Client: The target is ribonuclease P protein component 1 from a Candidatus Bathyarchaeota archaeon: MRTPSNLAYHELIGLPVRVIDPKDNTTVFSGKVVWETKNTLIIISEKGRRLTIPKHHRVFVFKLGDKEVVLKGESIAFRPEDRTGRIDP

The starting binder is an antibody Fv: VH: EVQLLESGGGLVQPGGSLRLSCAASGFTFSNNTMSWVRQAPGKGLEWVSAISGSGGSTYYADSVKGRFTISRDNSKNTLYLQMNSLRAEDTAVYYCVKGFGRNFLLGFHIMESWGRGTTVTVSS VL: QSVLTQPPSVSEAPGQRVTIACSGSSSNFGGRPVSWYQQLPGKAPTLLIYYDDYRGSGVSDRFSGSKSGTSASLAISGLQSEDEADYYCAALDNDRDRAVFGGGTKVTVL

Consultant: All structures and binding effects discussed here are computed predictions, not measurements.

Client: I number sequentially along each chain, marking the binder's heavy and light chains H: and L: and leaving target residues unprefixed. Could L:G31D + L:R32S + L:Y51Q weaken the interaction? L:Gly31 and L:Arg32 only graze the target. L:Tyr51 lies against Pro22, Asn25 and Val59, hydrogen-bonding to Asn25 and, through its backbone, to Lys72.

Consultant: Yes, it likely weakens it, so the starting design remains the parent, our best so far. The variant has no reliable pose. Losing the tyrosine ring is a plausible cause, but three edits share the blame.

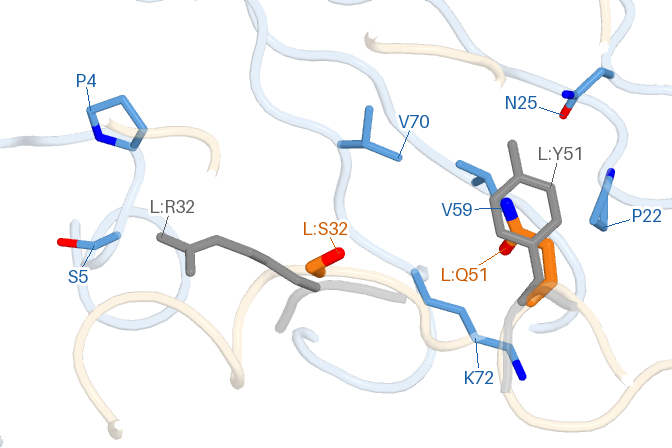
L:Y51Q and L:R32S overlaid on the parent's pose near Pro4, Pro22 and Asn25, with old side chains gray, new ones orange and target residues blue. In every panel, a dashed line is a polar contact in that particular model; the text goes by what most predictions agree on, which may be fewer bonds.

Client: If H:F100W + L:Y51F + L:N94S were built, would it beat the parent? Besides L:Tyr51, it changes H:Phe100 in CDR-H3, which rests on Asp24 and Asn25, and L:Asn94 in CDR-L3, which hydrogen-bonds to Glu68's backbone.

Consultant: Probably not; it would fall short. Its placement is uncertain, though phenylalanine lacks tyrosine's hydrogen-bonding hydroxyl, and tryptophan may be too bulky.

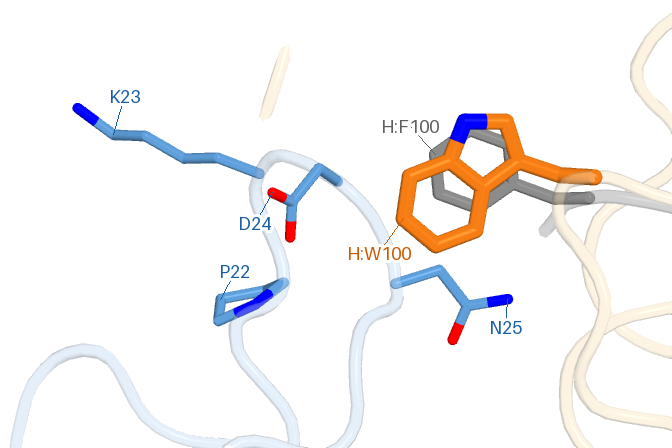
H:F100W beside Asp24 and Asn25.

Client: Is H:G101K + L:D53Q + L:Y54N an improvement? H:Gly101 has no stable contact. In CDR-L2, L:Asp53 forms a salt bridge with Lys72 and L:Tyr54 leans on Pro22.

Consultant: No, it's a predicted step backward. No dependable pose emerges, but giving up both a charge pair and a ring against proline could explain it.

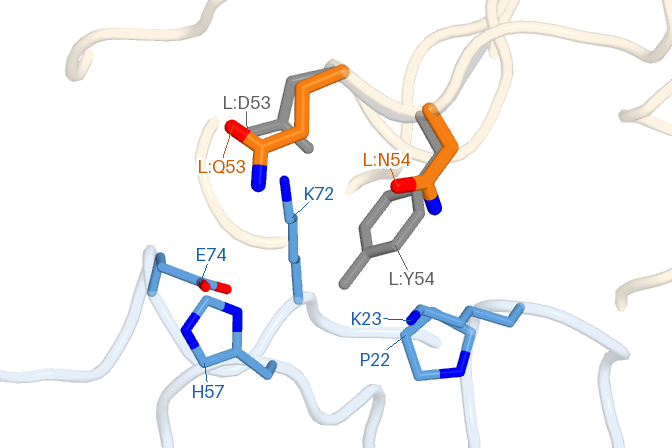
L:Y54N and L:D53Q overlaid on the parent's pose near Pro22 and Lys72.

Client: Does L:R32T give the target a stronger partner? This CDR-L1 arginine only brushes Pro4, Ser5, Val70 and Leu71.

Consultant: Yes, a stronger partner is predicted, and it becomes the parent. Threonine merely grazes Val70, but H:Phe104 now meets Val70 and L:Asp52 gains a salt bridge to Lys72. Removing a long, underused positive side chain may let neighboring loops settle.

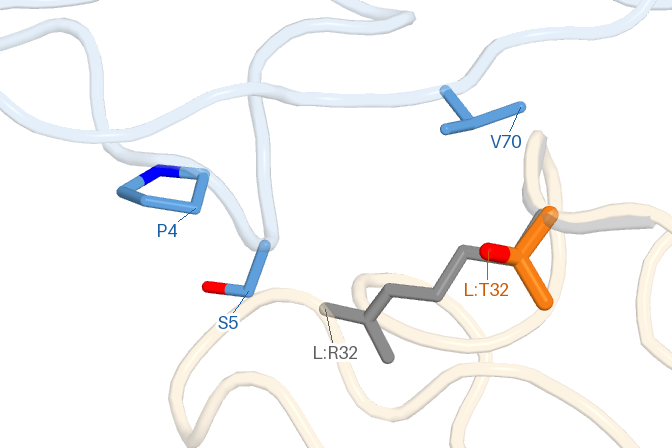
L:R32T near Pro4, Ser5 and Val70.

Client: Does H:F104Y + L:Y51D + L:D52Y outperform this parent? H:Phe104 touches Asn25, Val61 and Val70, L:Tyr51 holds its original contacts, and L:Asp52 pairs with Lys72.

Consultant: No, it is expected to underperform badly, with no trustworthy pose. Putting a charge against nonpolar Pro22 and Val59 while removing one that complements Lys72 seems costly.

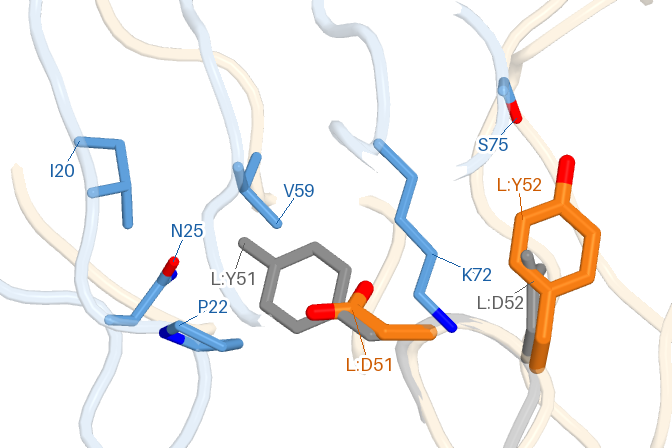
L:Y51D and L:D52Y overlaid on the parent's pose near Pro22, Val59 and Lys72.

Client: Should I expect L:N94I to leave binding intact, or change it? In this parent, L:Asn94 sits against Pro4.

Consultant: It should leave it intact, and the parent stays. Isoleucine also meets Pro4, suggesting that either side chain can supply this packing. L:Tyr50 gains a hydrogen bond to Pro22's backbone, without evident benefit.

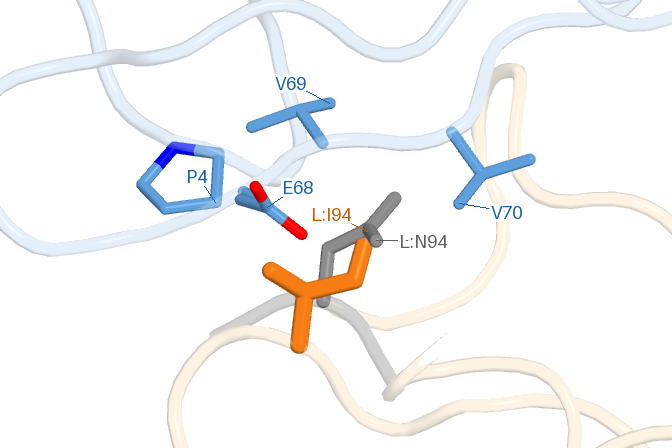
L:N94I beside Pro4 and Val69.

Client: Could H:N103D + L:S27Y + L:G30K weaken the interaction? H:Asn103 has no lasting contact, while in CDR-L1, L:Ser27 touches Asp88 and L:Gly30 skims Tyr9.

Consultant: Unlikely; it should strengthen it, and all three carry forward. H:Asp103 forms a salt bridge with Arg18 and L:Lys30 lies against Tyr9, while L:Tyr27 only brushes Ser5 and Asn6. The charge pair and added packing may both help.

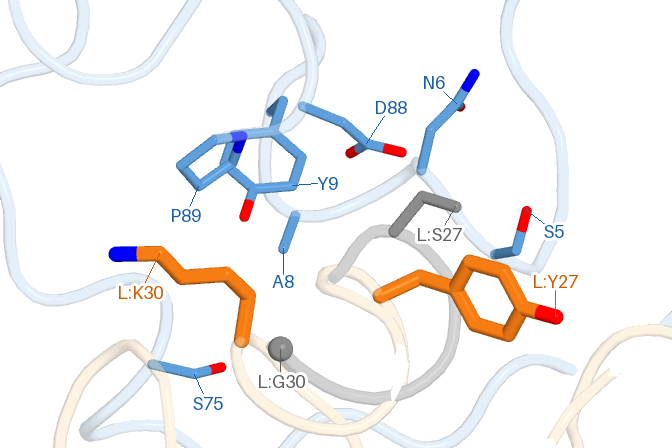
L:S27Y and L:G30K near Ser5, Asn6, Tyr9 and Asp88.

Client: Would L:Y54S + L:L92N, if built, beat the parent? L:Tyr54 covers Pro22 and Lys23, and L:Leu92 in CDR-L3 contacts Val70.

Consultant: Probably not; it would fall far short. The pose is unresolved, but both edits replace hydrophobic bulk with small polar groups, probably a poor match for proline and valine.

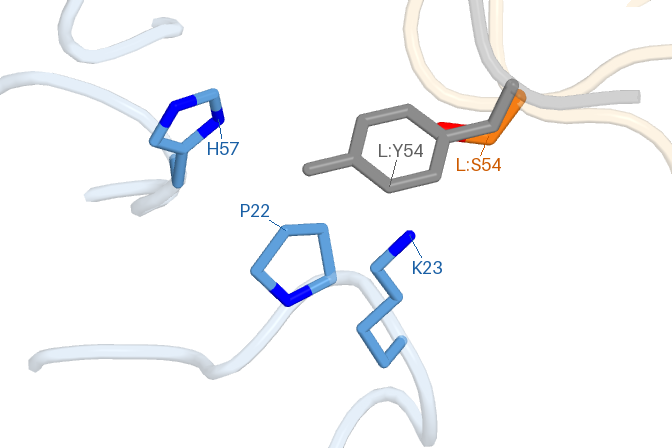
L:Y54S beside Pro22 and Lys23.

Client: Is H:L105Y + L:P33V + L:D97Q an improvement? H:Leu105 touches Glu68 and Val70, L:Pro33 touches Val70, and L:Asp97 has a salt bridge to Lys67.

Consultant: Yes, a predicted improvement, and the new parent. H:Tyr105 keeps leucine's contacts, L:Gln97 lies along Lys67, and both hydrogen-bond to Glu68's backbone. L:Val33 just grazes Lys72. Bonding to that strand may outweigh the lost salt bridge and a new like-charge approach between H:Asp103 and Glu68.

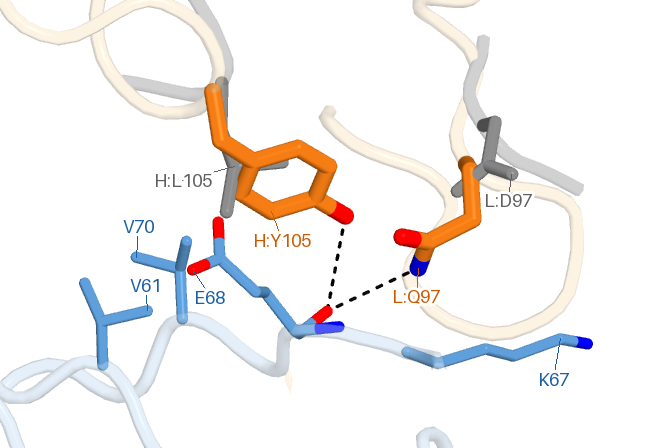
H:L105Y and L:D97Q around Lys67, Glu68 and Val70.

Client: Could you check whether L:Y27S makes a stronger partner? L:Tyr27 now rests on Ser5 and Asn6, hydrogen-bonding to the latter.

Consultant: The prediction is an equivalent one, so tyrosine stays. Serine loses those contacts, and CDR-H3 shifts: H:Phe104 gains packing while H:Asp103 leaves both Arg18 and Glu68. These changes may cancel out.

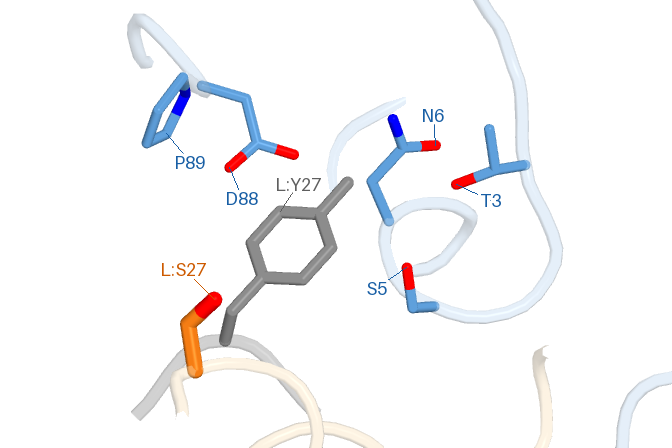
L:Y27S near Ser5 and Asn6.

Client: Does H:Y105F + L:Y51G outperform the parent? H:Tyr105 contacts Glu68 and Val70, and L:Tyr51 still spans Pro22, Asn25 and Val59.

Consultant: No, it should underperform by a wide margin. H:Phe105 keeps the packing but loses the bond to Glu68's backbone. L:Gly51 holds no contact, and the L:Asp53 salt bridge disappears. Removing the ring probably unsettles CDR-L2, though the missing hydroxyl on H:Phe105 may contribute.

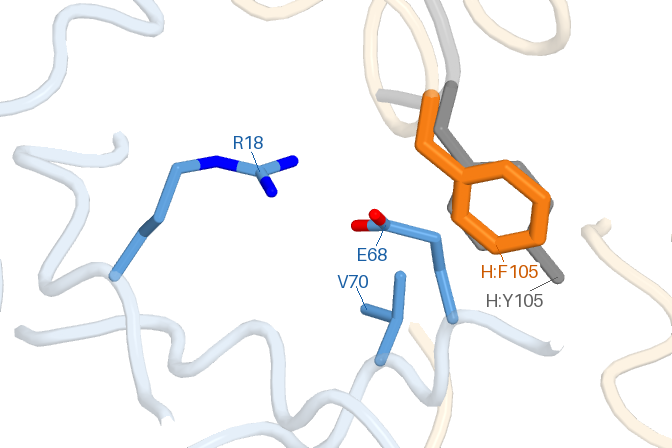
H:Y105F beside Glu68 and Val70.

Client: Should I expect L:N28Y + L:G31F to change binding? L:Asn28 scarcely reaches Ser5, and L:Gly31 only skims Val70 and Leu71.

Consultant: Expect a change for the better; both edits enter the parent. L:Tyr28 packs against Ser5 and Asn6 and hydrogen-bonds to Asp88, while L:Phe31 covers the helical residues Ala8, Tyr9 and Ser75. The rings plausibly fill unused surface. CDR-H3 also repacks, giving up the Arg18 salt bridge.

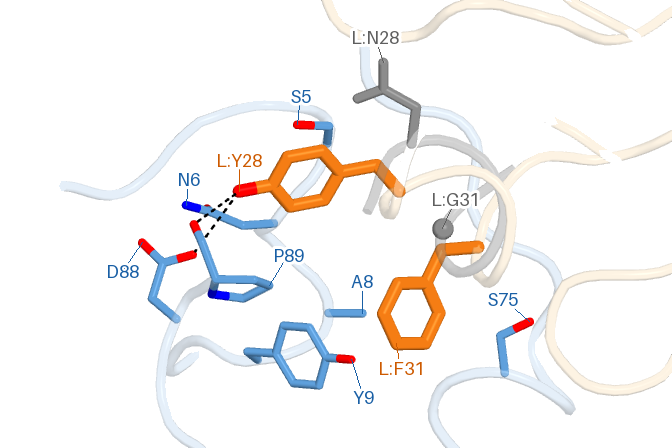
L:G31F and L:N28Y among Asn6, Ala8, Tyr9 and Asp88.

Client: Could H:Y105G + L:D95F weaken the interaction? H:Tyr105 now only rests on Glu68. L:Asp95 hydrogen-bonds to Ser5's side chain and backbone, and through its own backbone to Lys67.

Consultant: Unlikely; it should stay similar, and the parent stands. H:Gly105 hardly reaches Glu68, L:Phe95 retains only the Lys67 bond, and H:Phe104 leaves Val70. The contacts don't explain why these losses are tolerated.

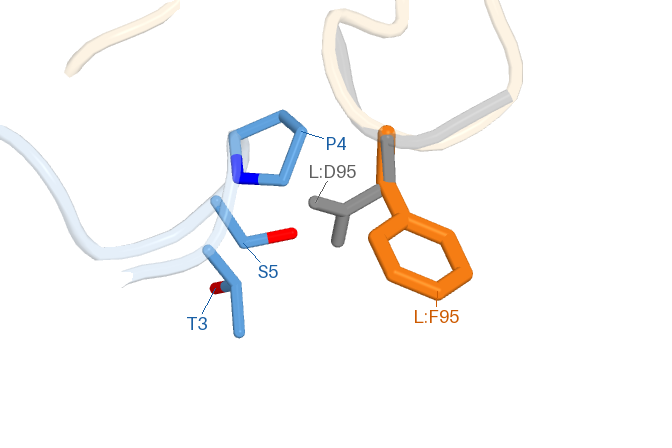
L:D95F near Thr3, Pro4 and Ser5.

Client: Assuming H:R102N + L:D95Q were built, would it beat the parent? H:Arg102 lightly touches Asn25 and Thr26, and L:Asp95 has those bonds to Ser5 and Lys67.

Consultant: Most likely, yes, and it becomes the parent. H:Asn102 pairs backbone to backbone with Asn25, contacts Thr26 and hydrogen-bonds to Thr27. L:Gln95 preserves aspartate's contacts, and the backbones of H:Tyr105 and H:Leu106 gain bonds to Glu68. A shorter, neutral residue may seat CDR-H3 closer to the strand, though neither edit is tested alone.

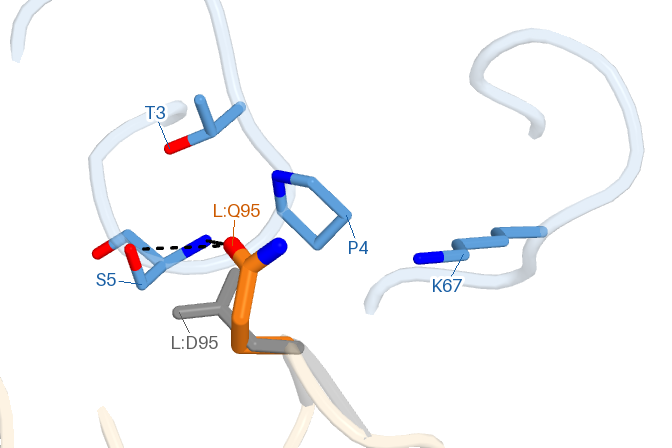
L:D95Q beside Ser5 and Lys67.

Client: Is H:Y105R + L:Y51I an improvement? H:Tyr105 lies against Glu68, and L:Tyr51 retains its packing and its bonds to Asn25 and Lys72.

Consultant: No, it's a large predicted step backward. L:Ile51 keeps Pro22 and Val59 but loses both bonds. H:Arg105 reaches Val61, Glu68 and Val70, and H:Asp103 regains Arg18, yet H:Phe104 loses Ile20, Asn25 and Val61. The new contacts apparently cannot replace those of the aromatic residues.

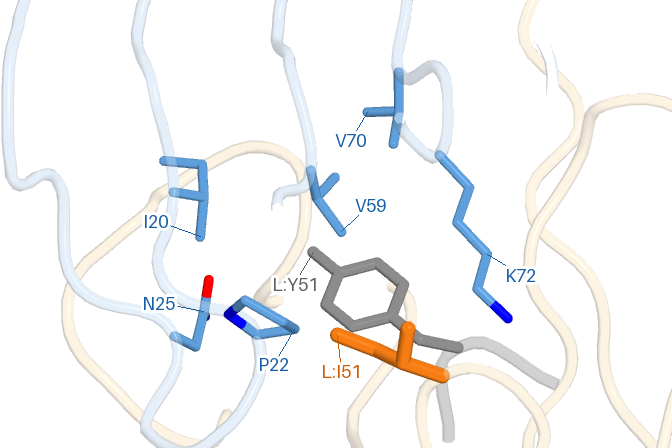
L:Y51I among Pro22, Asn25, Val59 and Lys72.

Client: Does H:G101A + L:F31Y + L:Y51F give the target a stronger partner? H:Gly101 brushes Asp24 and Asn25, L:Phe31 covers Ala8 and Tyr9, and L:Tyr51 sits as before.

Consultant: No, a much weaker one is predicted. H:Ala101 grazes Asn25 and both rings keep their packing, but L:Phe51 lacks the Asn25 hydrogen bond. H:Phe100, H:Phe104 and L:Lys30 also shed contacts. The hydroxyl of L:Tyr51 may matter, although alanine could also constrain CDR-H3.

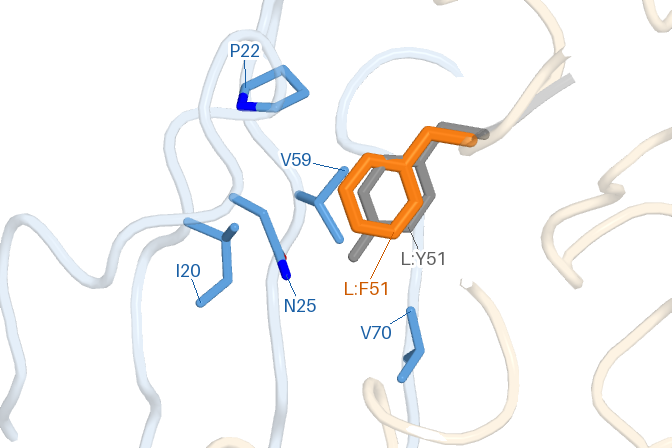
L:Y51F beside Pro22, Asn25 and Val59.

Client: Does H:F100R + L:N94W outperform the parent? H:Phe100 lies across Lys23, Asp24 and Asn25. L:Asn94 now touches Pro4 and Val69 and hydrogen-bonds to Val70's backbone.

Consultant: No, it is computed to underperform severely. H:Arg100 keeps Asp24 and Asn25 and bonds to Lys23's backbone, while L:Trp94 keeps its packing but loses the Val70 bond. H:Asp103 and H:Leu106 gain contacts, but H:Phe104 again leaves Ile20, Asn25 and Val61. That rearrangement and the lost bond are plausible causes.

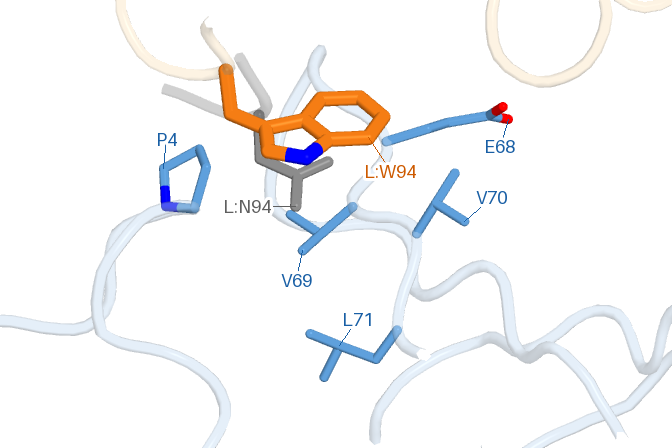
L:N94W near Pro4, Val69 and Val70.

Client: Which design comes out best?

Consultant: The one carrying H:R102N + H:N103D + H:L105Y + L:S27Y + L:N28Y + L:G30K + L:G31F + L:R32T + L:P33V + L:D95Q + L:D97Q. It is predicted to bind far better than the start, with a confidently modelled interface.

Its sequence is: VH: EVQLLESGGGLVQPGGSLRLSCAASGFTFSNNTMSWVRQAPGKGLEWVSAISGSGGSTYYADSVKGRFTISRDNSKNTLYLQMNSLRAEDTAVYYCVKGFGNDFYLGFHIMESWGRGTTVTVSS VL: QSVLTQPPSVSEAPGQRVTIACSGSSYYFKFTVVSWYQQLPGKAPTLLIYYDDYRGSGVSDRFSGSKSGTSASLAISGLQSEDEADYYCAALDNQRQRAVFGGGTKVTVL

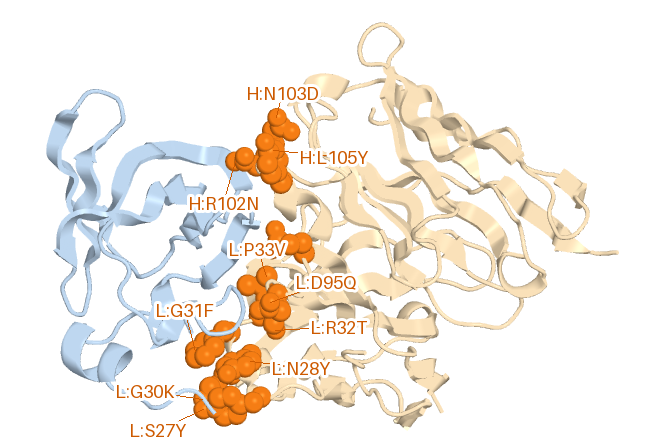
The final complex, with the target pale blue, the binder pale orange and side chains that differ from the start as orange spheres.

Client: What does this target want from a binder?

Consultant: The predictions favor L:Tyr51, with a ring for Pro22 and Val59 and a hydroxyl for Asn25. Every variant replacing it fares worse, although each includes other edits. Nearby, they favor acidic L:Asp52 and L:Asp53 facing Lys72, aromatic L:Tyr54 and H:Phe100 along the stretch from Pro22 to Asn25, and hydrophobic H:Phe104, H:Leu106 and L:Leu92 around Val70.

Predicted gains come with compact L:Thr32, the only isolated improvement, with aromatic L:Tyr28 and L:Phe31 against the target's N-terminal region, and with neutral amides that hydrogen-bond to strands, such as H:Asn102 and L:Gln97. Positions L:27, L:95 and H:105 appear more forgiving, L:94 accepts isoleucine, and the Arg18 salt bridge seems dispensable.

The predictions argue against replacing the CDR-L2 rings with small or polar residues, stripping Lys72 of its acidic partners, or gaining new contacts at the expense of H:Phe104's packing against Ile20, Asn25 and Val61.